Biochemist: What surface does this minibinder cover? The target is a nuclear transport factor 2 family protein from Flavobacterium.

Target: MNDIQNILDSTFPFVESLLKEYGEFYPLASAINSDGKVEQILLEEDEEIDFPESVSVLGELKKELRWRKNDFKAVAIFYDVNLKENNTSAIAVSVEHEREKEAFIFYYPYQLIDGNLVYGESWKVVAEMQIFGN

Starting binder: SERRKNFRKLQELSVEYFAILQSEEGAEVLAYLKANSPYAAASASEPKVSEEHAGLAKDPEGNPFLDFRGGALSDRSPEEFEEFFRRLLQLR

Structural biologist: It covers a broad area, including the target's helical face around F14 and Y22, the neighbouring Y26 and L42, and the strands around N82 and W123. The structures and binding outcomes here are all predictions, with no measured affinities behind them.

Biochemist: Each step mutates the baseline, the best binder so far. What does S50W/G71K/R76Y do?

Structural biologist: Binder S50 lies against target W123 and pairs backbones with K124, binder G71 grazes target E24, Y26 and S54, and binder R76 rests on target Y22. Predicted affinity decreases sharply. The binder shifts pose, its tryptophan pairing with target K84 while the other two positions lose steady contact. Added bulk may disrupt the original fit.

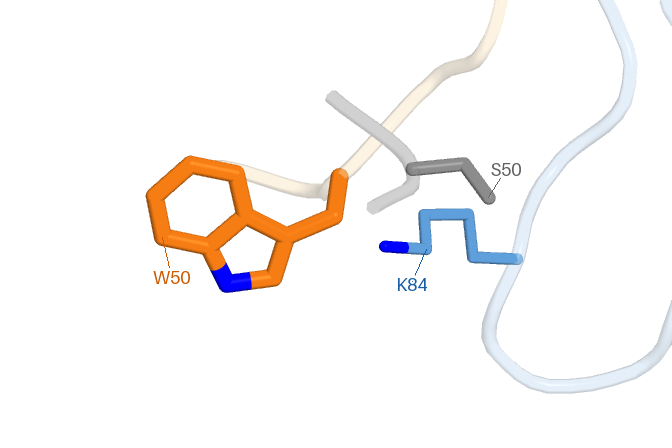
S50W near target K84, with the old binder overlaid on the new pose, the old side chain gray, the new one orange and target residues blue. Here and below, any dashes link polar atoms that lie close in one sampled model; some don't hold up in repeat predictions, and the text doesn't count them.

Biochemist: And F68L?

Structural biologist: The phenylalanine, in the binder's short strand, sits against target S54, V55, L58 and Y79. Leucine is predicted to bind better and joins the baseline. It keeps those partners, and binder D59 and G71 gain hydrogen bonds to target Q130 and S54. A smaller hydrophobic side chain may let the surrounding segment settle closer.

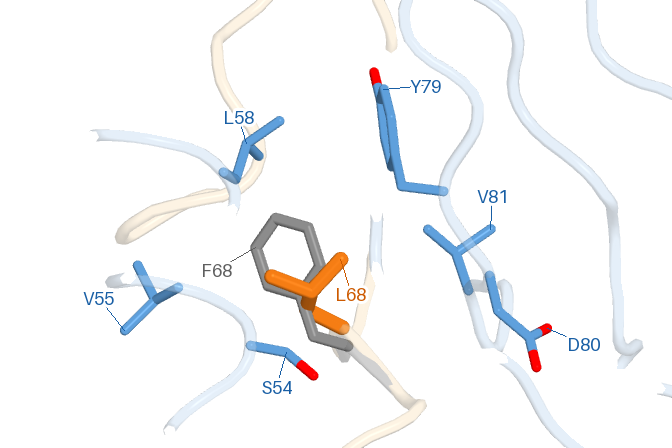
F68L among target S54, V55, L58 and Y79.

Biochemist: What about P60K/D67H?

Structural biologist: The loop proline touches target L58 and Y79, while the strand aspartate pairs backbones with target N82 and forms a salt bridge with K84. This is expected to be a weaker binder. Lysine finds no steady partner, and histidine keeps the pairing but merely leans on K84. Either loss could contribute.

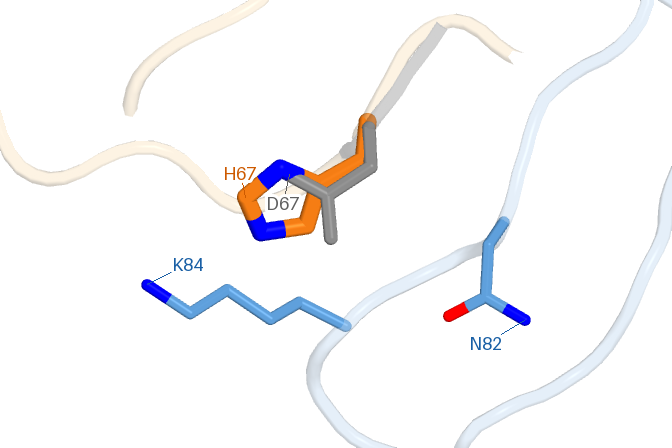
D67H beside target N82 and K84.

Biochemist: How does R8K/P38M fare?

Structural biologist: The arginine, in the binder's first helix, touches target L42 and hydrogen-bonds to the L43 backbone. The proline, in the third helix, meets target E16 and Y119. Predicted affinity decreases. Methionine retains both neighbours, but lysine moves to target E45, perhaps because it cannot reproduce arginine's reach to the backbone.

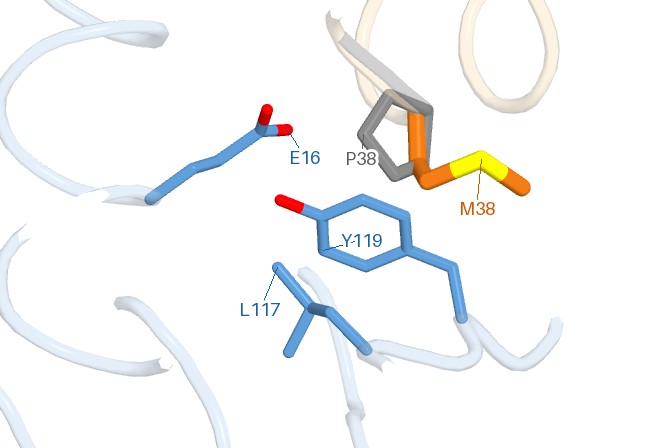
P38M with target E16, L117 and Y119.

Biochemist: What happens with R76F?

Structural biologist: This loop arginine lies against target Y22. The mutation is predicted to be tolerated, with no clear gain, so the baseline stays. Phenylalanine also rests on Y22, suggesting that this contact needs no positive charge.

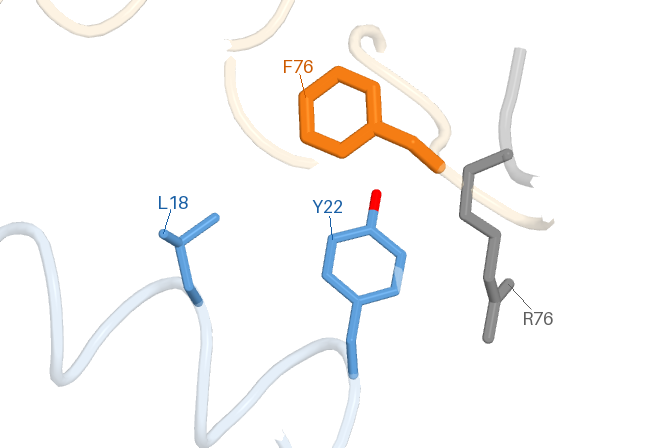
R76F near target L18 and Y22.

Biochemist: And D67Y?

Structural biologist: The aspartate has its backbone pairing with target N82 and its salt bridge to K84. Predicted affinity is essentially unchanged, and aspartate stays. Tyrosine preserves the pairing and lies against both residues, so the salt bridge appears replaceable.

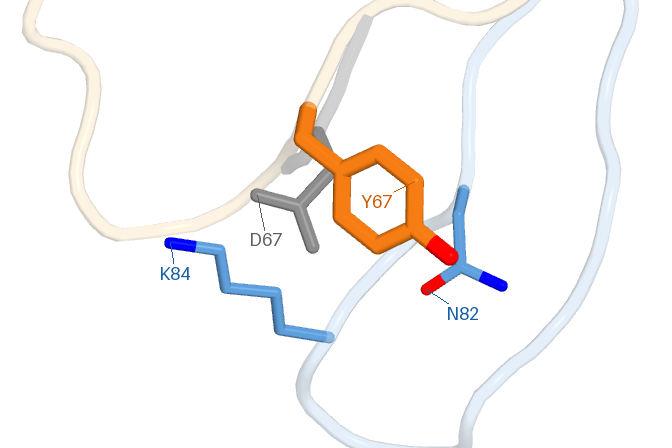
D67Y beside target N82 and K84.

Biochemist: What does H53V do?

Structural biologist: The histidine, in the binder's long loop, leans on target W123. Valine is predicted to bind worse. It still touches W123, but a short branched side chain probably covers the flat indole less well than a ring does.

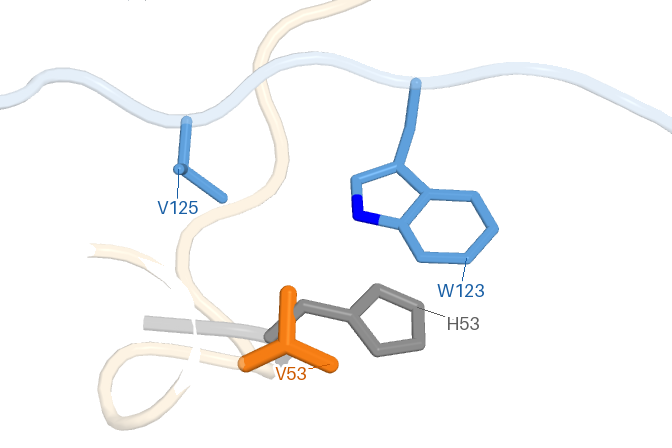
H53V with target W123 and V125.

Biochemist: How about F18A/Y39L/S74A?

Structural biologist: All three sit in helices. The phenylalanine covers target S10, T11, V38 and Q40. The tyrosine touches target L8, F12, Y108 and Y119 and hydrogen-bonds to Q5 and E16. The serine bonds to target Y26 and touches P52. Predicted affinity increases, and all three mutations are carried forward. Binder L39 fits against target F12, E16, Y108 and Y119, binder A74 stays on target Y26, and binder A18 reaches only target Q40. The contacts don't explain the gain, and one mutation could mask another's cost.

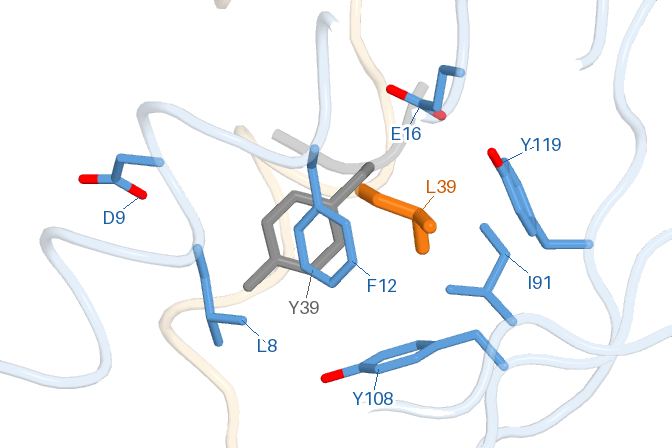
Y39L among target F12, E16, Y108 and Y119.

Biochemist: What follows from R4D/K34G/S37E?

Structural biologist: The arginine bonds to the target backbone at E47 and I49, the lysine forms a salt bridge with target D9, and the serine touches target P13 and bonds to E16. The combination is predicted to be severely damaging. Aspartate lands near target D50, and the other two lose steady contact. Making the binder more negative probably suits these acidic patches poorly.

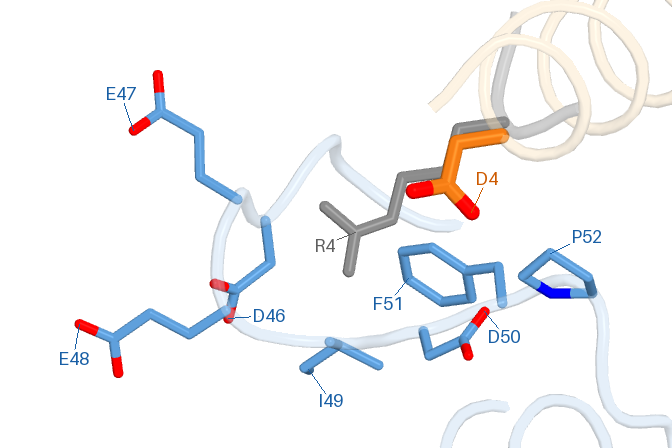
R4D beside the target loop from D46 to P52.

Biochemist: And A74G?

Structural biologist: The alanine, in the fourth helix, rests on target Y26. Glycine is expected to give a weaker binder. It only brushes target F51, and removing the methyl group likely costs both packing and helix stability.

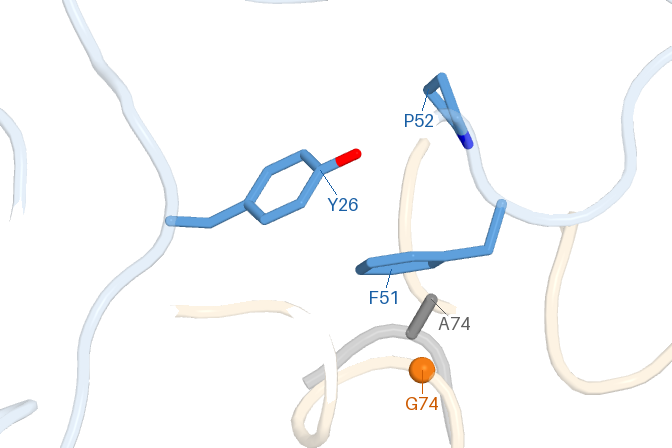
A74G near target Y26, F51 and P52.

Biochemist: What about S14E/L73H?

Structural biologist: The first-helix serine touches target F14, and the fourth-helix leucine nestles among target Y22, E24, F25 and Y26. Predicted affinity decreases greatly. Glutamate meets target F14 and L42, while histidine gains hydrogen bonds to the target backbone at E24 and Y26. Those bonds may not repay the cost of burying polar groups among aromatic rings.

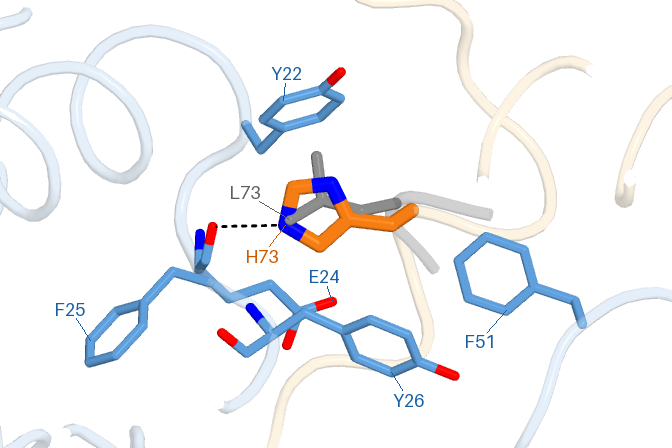
L73H among target Y22, E24, F25, Y26 and F51.

Biochemist: How does R8E/K34A compare?

Structural biologist: The arginine contacts target L42, E45 and the L43 backbone, and the second-helix lysine pairs with target D9. This variant is predicted to bind far worse. Glutamate now faces the like charge of target E45, and alanine scarcely reaches target P13. Repulsion and a lost salt bridge are plausible causes.

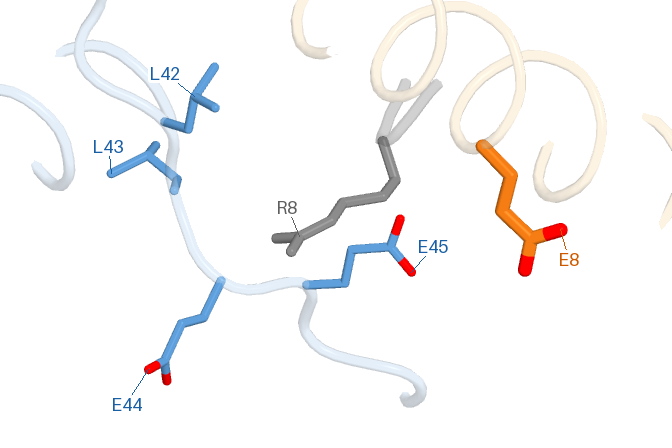
R8E alongside target L42, L43, E44 and E45.

Biochemist: And L33P?

Structural biologist: The leucine, in the second helix, touches target P13. Proline is predicted to be highly damaging. It makes no steady contact, and neighbouring binder K34 loses its packing against target D9. Lacking a backbone amide hydrogen, proline probably distorts the helix.

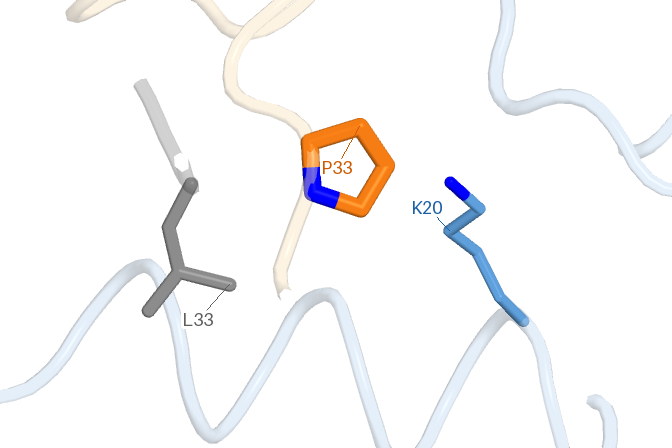
L33P near target K20, with the old binder overlaid on the new pose.

Biochemist: What does S14A/L56F do?

Structural biologist: The serine touches target F14, while the loop leucine sits among target L83, Y107 and W123. The result is expected to be a much weaker binder. Alanine only grazes target F14 and L42, whereas phenylalanine keeps leucine's partners. Crowding by the ring or the lost hydroxyl could matter, but this step cannot separate them.

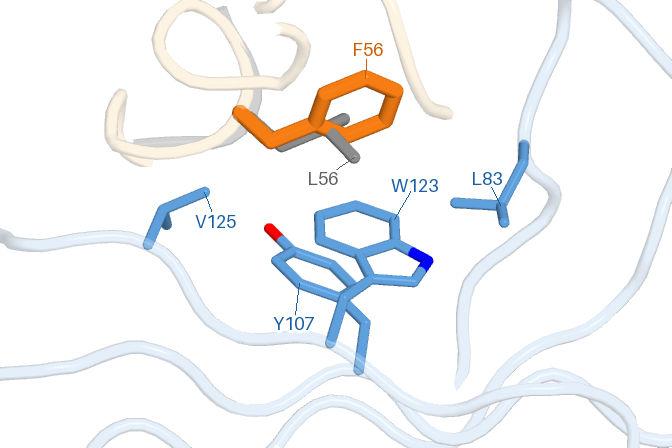
L56F among target L83, Y107, W123 and V125.

Biochemist: How about Y17S/A18F?

Structural biologist: In the first helix, the tyrosine touches target S10 and F14 and bonds to the S10 backbone, while the alanine meets target Q40. The pair is predicted to be advantageous and enters the baseline. Serine hardly contacts the target, but the restored phenylalanine spans target S10, T11, F14, V38, E39 and Q40, and binder S14 gains hydrogen bonds to that glutamine. This coverage may outweigh the lost tyrosine contacts, though neither mutation is seen alone.

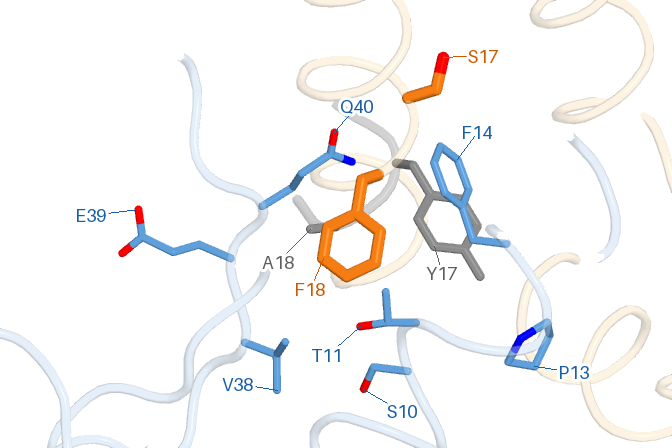
Y17S/A18F with target S10, T11, F14, V38 and Q40.

Biochemist: And E2Q/Q11I?

Structural biologist: Both lie in the first helix. The glutamate has no steady partner, while the glutamine touches target L42 and L43 and bonds to the L43 backbone. Predicted affinity decreases. Binder Q2 remains free, and isoleucine keeps only target L42. Its side chain cannot hydrogen-bond, which seems the likelier cause.

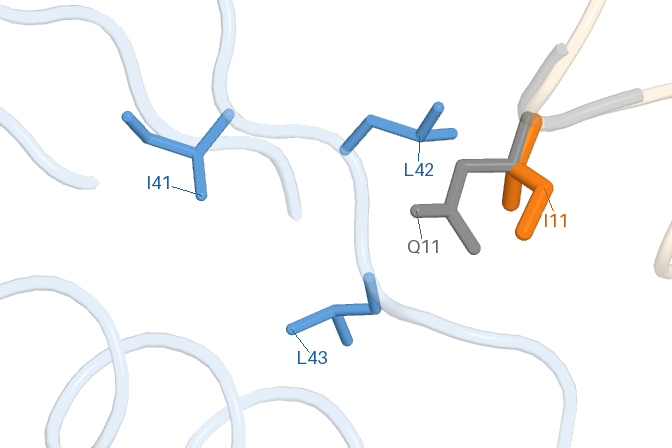
Q11I beside target I41, L42 and L43.

Biochemist: What happens with R3M/H53D/R76L?

Structural biologist: The old residues rest on target F51, W123 and Y22, respectively. The variant is predicted to bind much worse. Methionine loses contact, aspartate trades packing on W123 for a hydrogen bond, and leucine stays on Y22. Poorer coverage of the target's aromatic rings may be responsible.

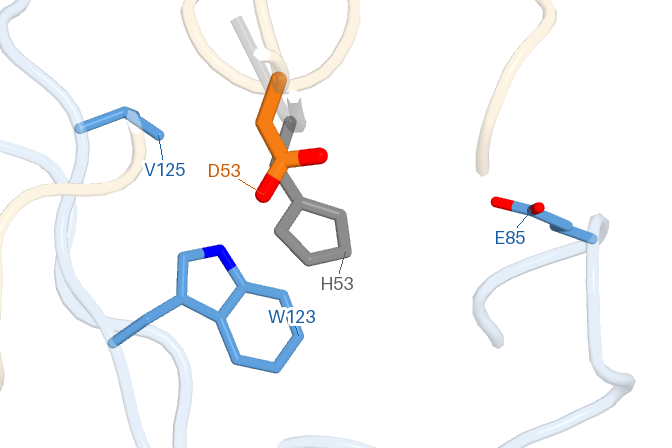
H53D near target E85, W123 and V125.

Biochemist: And L33W/L56F/R87Y?

Structural biologist: Binder L33 now only skims target P13 and S17, binder L56 sits among target L83, Y107 and W123, and binder R87, in the fifth helix, forms a salt bridge with target E21. Predicted affinity decreases steeply. Tryptophan engages target F12, P13 and E16, phenylalanine keeps the same partners, and tyrosine has none. The lost salt bridge or crowding at binder position 56 could explain it.

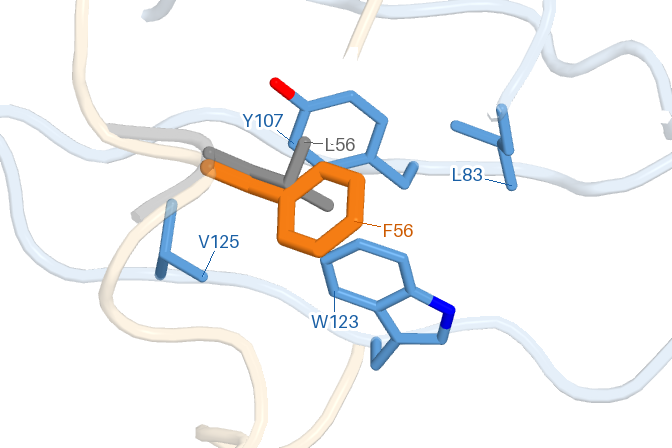
L56F with target L83, Y107, W123 and V125.

Biochemist: Which design comes out best overall?

Structural biologist: The one carrying Y17S/Y39L/F68L/S74A, which is predicted to bind far better than the start.

Its sequence: SERRKNFRKLQELSVESFAILQSEEGAEVLAYLKANSPLAAASASEPKVSEEHAGLAKDPEGNPFLDLRGGALADRSPEEFEEFFRRLLQLR

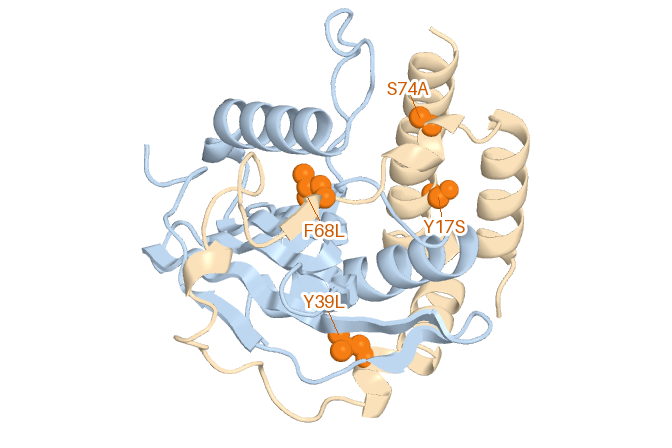
The whole final complex, with the target pale blue, the binder pale orange and side chains that differ from the start as orange spheres.

Biochemist: So what does this target want from a binder?

Structural biologist: The predictions favor hydrophobic side chains sized to their sites. Leucine is preferred to phenylalanine at binder position 68, and alanine to glycine at 74, while histidine beats valine at 53, against target W123. The best design also has phenylalanine at 18 and leucines at 39, 56 and 73, though the evidence for those comes from combined mutations.

Around that packing, they favor hydrogen bonds from binder R8 and Q11 to the target L43 backbone, a serine at binder position 14, and positive binder residues K34 and R87 facing target D9 and E21. Backbone pairing holds the binder along target K124 and D80 to K84, and binder positions 67 and 76 can each accept an aromatic ring.

They argue against acidic residues at binder positions 4, 8 and 37, proline in the second helix, and extra bulk at 50, 56 or 71, although only the proline is isolated as a cause. New hydrogen bonds alone do not ensure better predicted binding.